The surface this nanobody covers is a helical stretch of a DUF4258 domain-containing protein from Ignavibacteriota, together with the neighbouring strands and loops. It mixes acidic side chains with aliphatic and aromatic ones. Nothing here comes from a binding experiment: structures and outcomes alike are computed predictions.

The target sequence: MKSITLIKYTRHSKRRLKLYNISESEVELIIKFGTKVEVEGNKYESIYHFDDKILPLKVVYKVIGNDYIILTSYPLKRGIEK

The starting nanobody: EVQLQASGGGLVQAGGSLRLSCAASGSNFQIVTMAWYRQSPGKERELVAKSGLLTTTYADSVKGRFTISNDAAKNTVDLQMNSLKPEDTAVYYCNAFWIRGGGPRSRLREVWGQGTQVTVSS

This is the structural model for those sequences.
């Protein structure tokens, strides 16, 4: 039996997803297909621009084993890449 | 456009097993999420199991009994249902989110399959 990957959302990240109307499926897509940058050992940022949104979206997360901890997510402001 | 074809439902005694299958077809698409939902008469449709890009999710009522698996090469998702109970009786629906492939990134699009009846007798 394969190990199961879990995604845990912090309270802060849940508020951000609701505030910006970002779905869990969009979060997974951003992580999988977005432009990824390692910030610290197990902390990452991924950015993806959906064609029905004005601004690119960023997801900030940690990876622990096979699991993801979503720290925050938000639309990038124009002219701000990170 | 993507279409979903579900199969594998039927009648089974309690304690028995069934395997549902859902196949996505169409052109120029990439599956993001495939899932099974179910609906009993008089109740809201509920998520049973979801196979996402990164995670697999199960309803609490089916954990340990149901297993979702996908085959990305065939664009199929199966639901192996073991230790079936009368409470599992429902119409089961396949669902997918997908994006257009081969070009600029697209938005998520949703599609539903036709329901398939699962009946678990005592």
């Amino acid at each position: 039996m394969k190990s199961i990957t879990l995604i845990k959302y912090t309270r802060h990240s849940k508020r951000r997803l609701k505030l910006y109307n970002i779905s869990e499926s969009e979060v997974e897509l951003i992580i999988k297909f977005g432009t990824k940058v390692e910030v610290e050992g197990n902390k990452y940022e991924s950015i993806y621009h959906f064609d029905d949104k004005i601004l690119p979206l960023k997801v900030v997360y940690k990876v622990i084993g096979n699991d993801y901890i979503i720290l925050t997510s938000y639309p990038l402001k124009r002219g701000i890449e990170k | 456009e993507v279409q979903l074809q579900a199969s594998g439902g039927g009648l089974v005694q309690a304690g028995g097993s069934l395997r549902l299958s859902c196949a996505a077809s169409g052109s120029n698409f990439q599956i993001v999420t495939m899932a099974w939902y179910r609906q009993s008469p008089g109740k809201e449709r509920e998520l049973v199991a979801k196979s996402g890009l990164l995670t697999t999710t199960y309803a609490d009522s089916v954990k340990g009994r149901f297993t979702i698996s996908n085959d990305a090469a065939k664009n199929t998702v199966d639901l192996q249902m073991n230790s079936l109970k009368p409470e599992d009786t429902a119409v089961y629906y396949c669902n997918a989110f997908w994006i257009r492939g081969g070009g600029p990134r697209s938005r998520l699009r949703e599609v539903w399959g036709q329901g398939t009846q699962v009946t678990v007798s005592s």

Residues are numbered sequentially along each chain, without an antibody numbering scheme. Every replacement is in the nanobody, and each mutant is built on and compared with the incumbent, the best design so far.

The L53->V mutant is one to drop, with weaker predicted binding. The nanobody's L53, in CDR2, lies against the target's E28, L29, K32 and F33 and makes a backbone hydrogen bond to E28. With valine, no reliable arrangement of the complex emerges. The shorter side chain may be unable to span this patch.

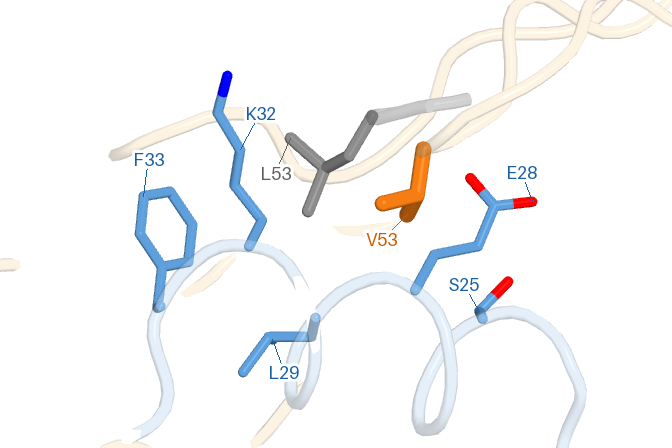
L53->V laid onto the incumbent's pose near the target's E28, L29, K32 and F33, with the old side chain gray, the new one orange and target residues blue. Dashes in these pictures mark polar contacts in a single prediction; only those that persist from model to model count as bonds in the text.

For predicted binding, S106->M is beneficial, and it joins the incumbent. Serine at this CDR3 position only grazes the target. Methionine settles against the target's L29, F33, Y48 and F50, while its backbone hydrogen-bonds to Y48 and to the backbone of D51. A long, flexible, nonpolar chain probably fills this largely aromatic hollow and steadies the loop.

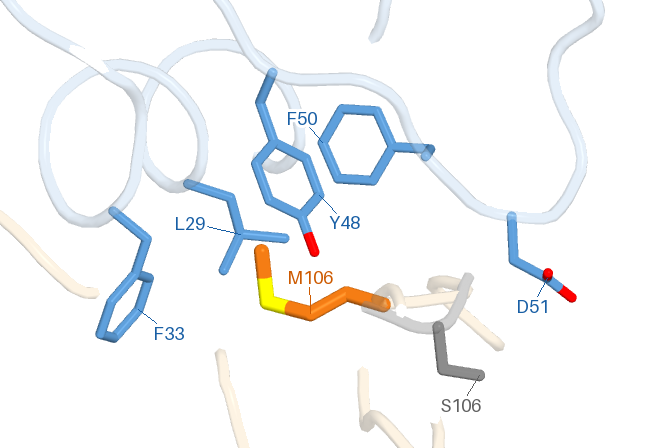
S106->M with the target's L29, F33, Y48, F50 and D51.

Set against the incumbent, T56->I is expected to bind about the same and is left aside. Neither side chain at this CDR2 position keeps in contact with the target, so the added hydrophobic surface apparently goes unused.

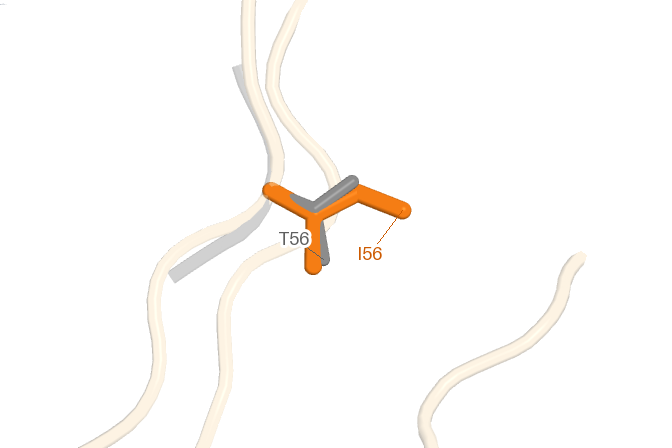
T56->I, with no target residue close enough to be drawn.

The V32->I/G52->T/L53->I/R105->K mutant brings no predicted gain or loss, and the incumbent stays. The nanobody's T52 adds a hydrogen bond to the target's E28, and both isoleucines retain contact with its L29. However, I53 lacks the backbone bond to E28, and K105 in CDR3 loses arginine's bond to the backbone of the target's H49. Gains and losses may cancel.

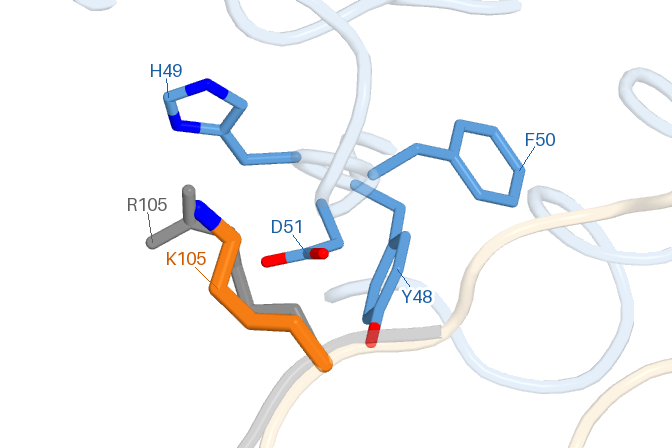
R105->K with the target's Y48, H49, F50 and D51.

L108->G is detrimental in the prediction and is discarded. This CDR3 leucine covers the target's S25 and L29, whereas glycine only brushes its D52. The nanobody's F97 picks up contacts with the target's E26 and L29, which seem not to make up for the missing side chain.

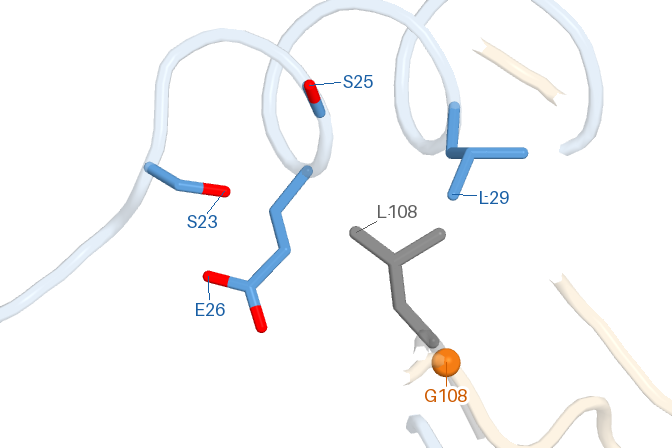
L108->G with the target's S23, S25, E26 and L29.

T33->A is modelled as binding more tightly than the incumbent and takes its place. Both residues at this CDR1 position merely skim the target's S25. Elsewhere, the nanobody's R105 trades its bond to the backbone of the target's H49 for one to the side chain, and the nanobody's K50 loses a salt bridge to the target's E24. These contacts do not explain the gain.

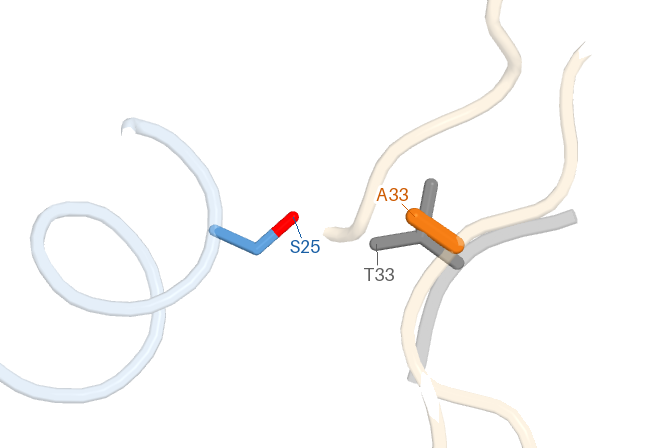
T33->A beside the target's S25.

The V32->K mutant neither gains nor loses predicted affinity and is passed over. Valine and lysine both rest on the target's L29 from CDR1, so lysine's hydrocarbon stem presumably does the same job.

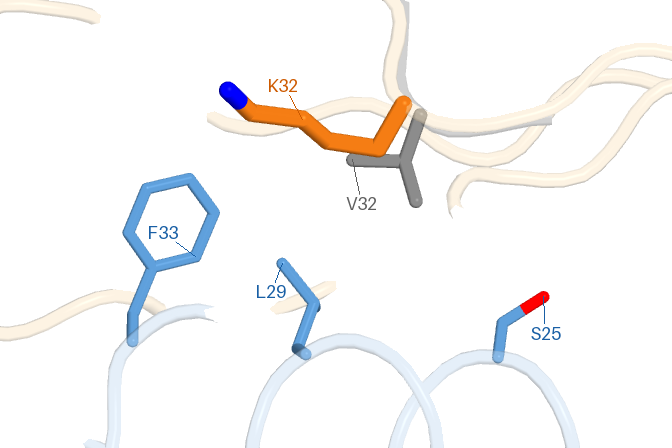
V32->K with the target's S25, L29 and F33.

For computed binding, G52->R is detrimental and is not kept. Glycine in CDR2 hardly reaches the target's E28, while arginine forms salt bridges to both E24 and E28. Yet the nanobody's L53 loses its nonpolar contact with E28, and its F97 leaves the target's S25. The charges match, but the bulk may displace neighbours.

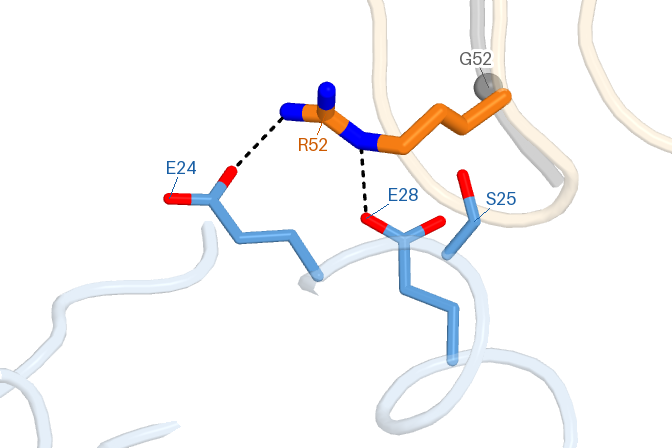
G52->R with the target's E24, S25 and E28.

Against the incumbent, R105->I/R107->N is predicted to bind far more weakly and is rejected. The nanobody's R105 had a hydrogen bond to the target's H49 and a salt bridge to D51, and its R107 lay against the target's D52. The mutant has no dependable docking position. Removing two positive charges opposite an acidic loop is a plausible cause, though their shares cannot be separated here.

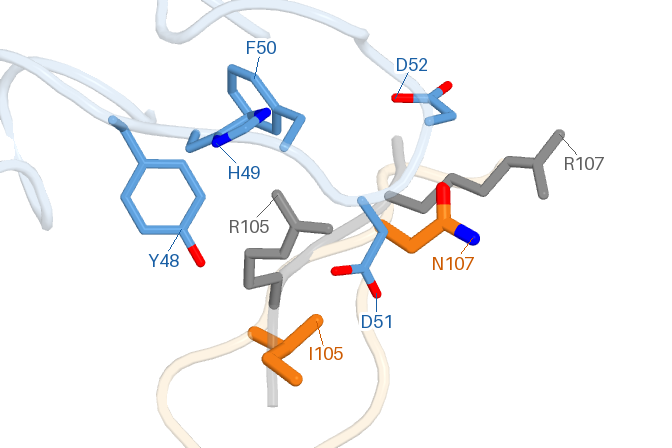
R105->I/R107->N with the target's H49, D51 and D52.

The G52->S/R109->H mutant is a keeper, with better predicted binding. Serine hydrogen-bonds to the target's E28, offering the carboxylate a partner without arginine's bulk. CDR3 position 109 has no lasting contact before or after. The new bond is an attractive explanation, but neither replacement is tested alone, and threonine made such a bond in a mutant that gained nothing.

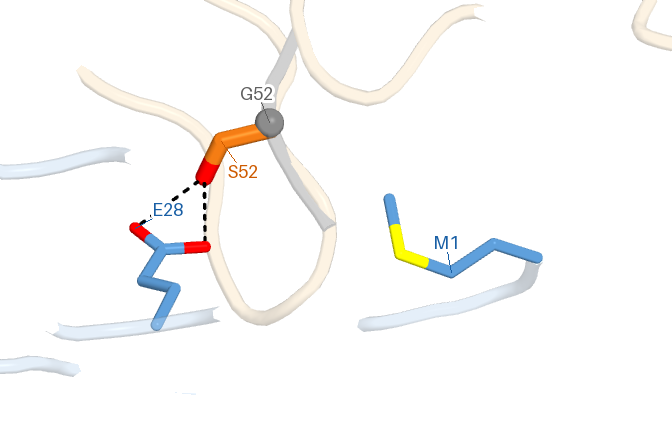
G52->S with the target's M1 and E28.

Q30->T/T55->S/F97->D/G103->S is beneficial for predicted binding, and all four are carried forward. In CDR3, D97 keeps phenylalanine's contact with the target's S25 and adds a hydrogen bond, which suits a hydroxyl partner. In CDR2, S55 stays against the target's I7 but gives up threonine's bond to the backbone of T5. The nanobody's positions 30 and 103 make no steady contact. The credit belongs to the set.

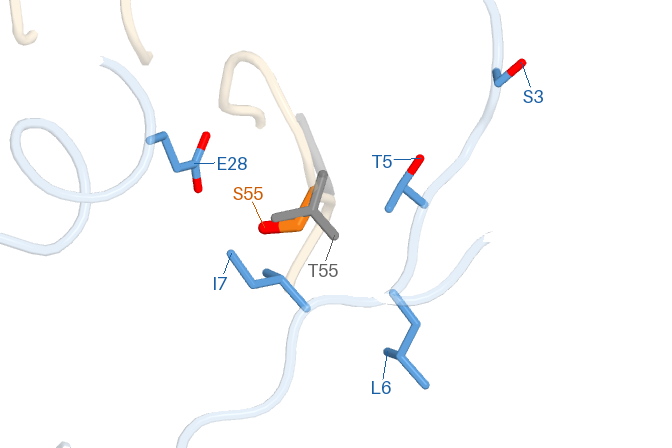
T55->S with the target's T5, I7 and E28.

Compared with the incumbent, K50->T/L54->P/S55->E/R107->K has far weaker predicted binding and is abandoned. No trustworthy complex is obtained. The nanobody's L54 had touched the target's E28 and I31 and made a backbone hydrogen bond to E28. Proline has no amide hydrogen to donate, and E55 would bring another negative charge near E28. Either could hurt, but neither is isolated.

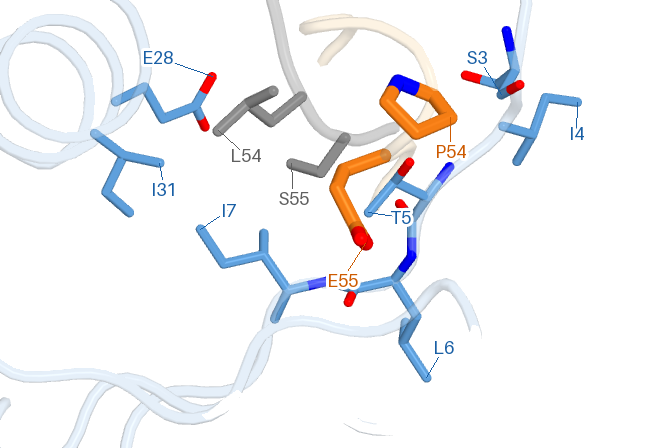
L54->P/S55->E laid onto the incumbent's pose near the target's I7, E28 and I31.

The R107->K mutant shows no predicted gain and no loss, leaving the incumbent unchanged. Lysine lies against the target's D52 as arginine does, preserving the positive charge. This suggests that the preceding mutant suffered mainly from its CDR2 replacements.

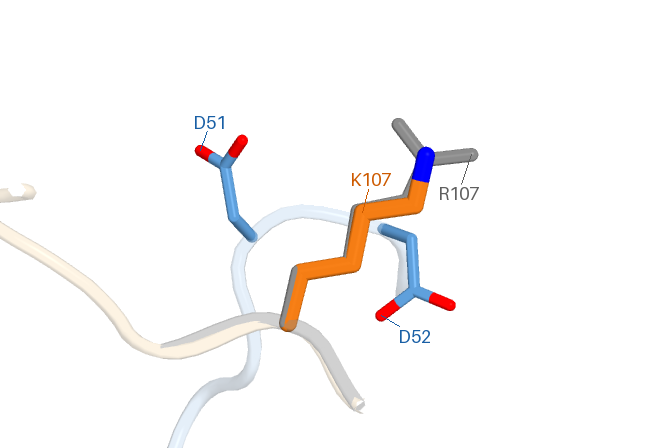
R107->K with the target's D51 and D52.

R105->N is strongly detrimental to predicted binding and is dropped. Asparagine still touches the target's D51 but loses all of arginine's contact with H49, including the hydrogen bond. Since lysine was tolerated in an earlier combination, length and positive charge probably both matter here.

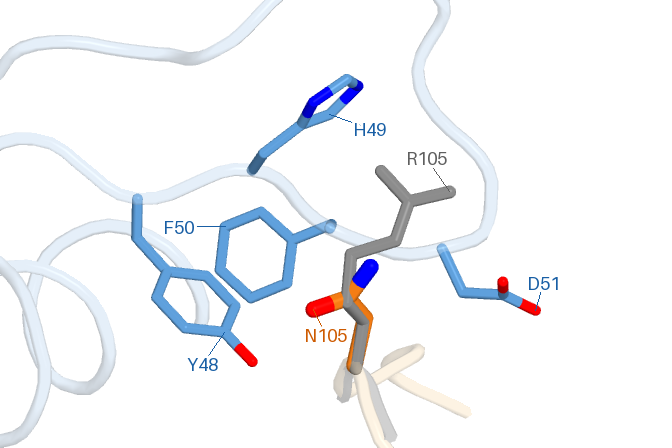
R105->N with the target's Y48, H49, F50 and D51.

V32->T/L108->I is expected to bind more weakly than the incumbent, which stands. Threonine keeps the contact with the target's L29. Isoleucine keeps leucine's contacts with the target's S25 and E26 and adds L29, although the nanobody's D97 no longer nestles against S25. The contacts offer no clear cause.

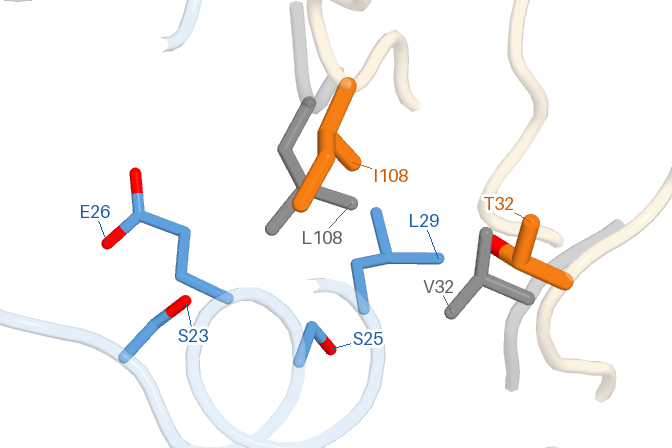
V32->T/L108->I with the target's S25, E26 and L29.

The M106->G mutant is one to drop, being predicted to bind worse. Glycine gives up the hollow formed by the target's L29, F33, Y48 and F50, along with both backbone hydrogen bonds. The nanobody's P104 takes up contacts with F33 and Y48, but its R105 loses hold of the target's H49 and D51. Methionine thus appears to position its neighbour as well.

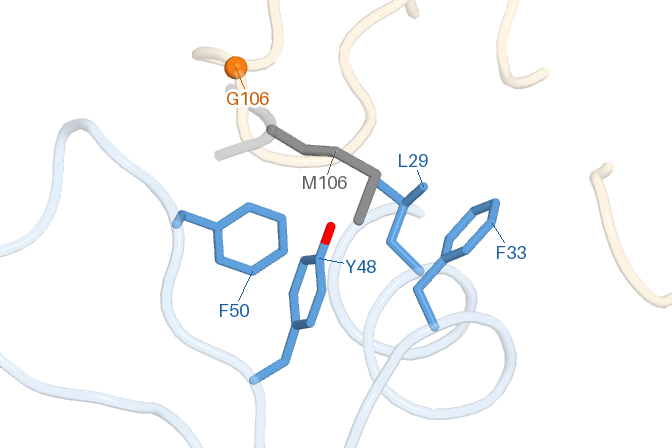
M106->G with the target's L29, F33, Y48 and F50.

For modelled binding, L54->M/T56->N/I99->F/L108->S is highly detrimental, and none of it is retained. The nanobody's M54 extends its contacts to the target's I7 and Y68, its F99 meets the target's L29, and its N56 has no steady partner. Meanwhile, S108 only skims the helix, and the nanobody's R105 and M106 lose the target's H49 and L29, respectively. The disturbance to CDR3 may outweigh the added contacts.

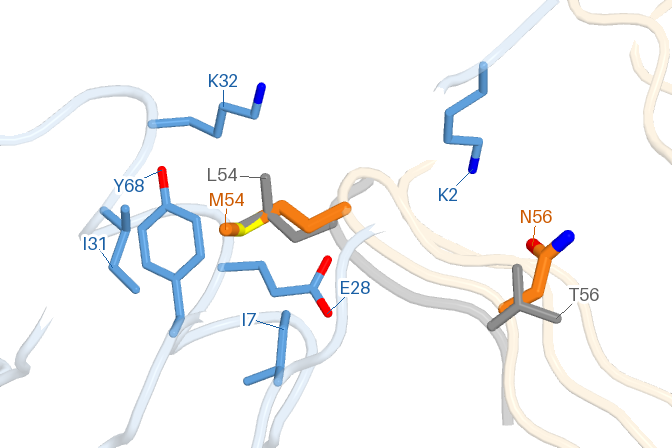
L54->M/T56->N with the target's I7, E28, I31 and Y68.

Beside the incumbent, L108->M is predicted to bind more weakly and is set aside. Methionine touches the target's S25 and E26 just as leucine does, so the contacts leave the loss unexplained. Leucine's particular shape may simply fit better.

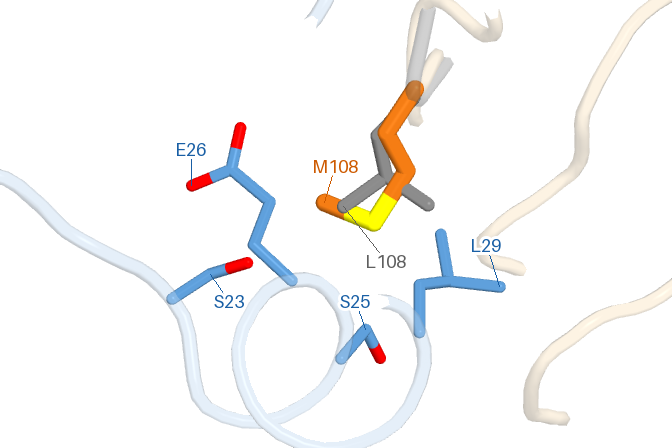
L108->M with the target's S23, S25, E26 and L29.

The best design overall carries Q30->T/T33->A/G52->S/T55->S/F97->D/G103->S/S106->M/R109->H. Its interface is modelled with confidence, and its predicted binding is far better than that of the starting nanobody.

Its sequence: EVQLQASGGGLVQAGGSLRLSCAASGSNFTIVAMAWYRQSPGKERELVAKSSLLSTTYADSVKGRFTISNDAAKNTVDLQMNSLKPEDTAVYYCNADWIRGGSPRMRLHEVWGQGTQVTVSS

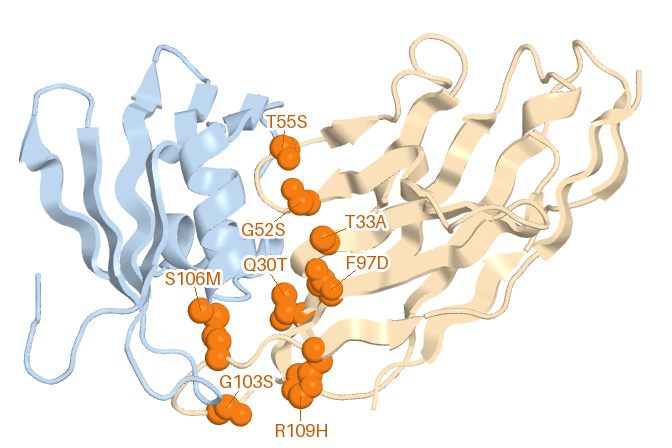
The final complex, with the target pale blue, the nanobody pale orange and side chains that differ from the start as orange spheres.

The predictions favor a binder anchored through CDR3: methionine at 106 among the target's L29, F33, Y48 and F50, a long basic residue at 105 against its H49 and D51, and leucine at 108 over its S25 and E26. Arginine or lysine serves at 107, beside the target's D52. In CDR2, they favor leucines at 53 and 54, whose backbones bond to the target's E28. Serine at 52 and aspartate at 97 supply hydrogen bonds to the target's E28 and S25, though each arrived with other replacements. The nanobody's positions 32 and 56 tolerate some change, and alanine is preferred to threonine at 33 for no evident reason. The predictions argue against shortening the side chains at 53, 105, 106 or 108, against exchanging leucine 108 even for a close relative, and against placing arginine at 52 for the sake of salt bridges.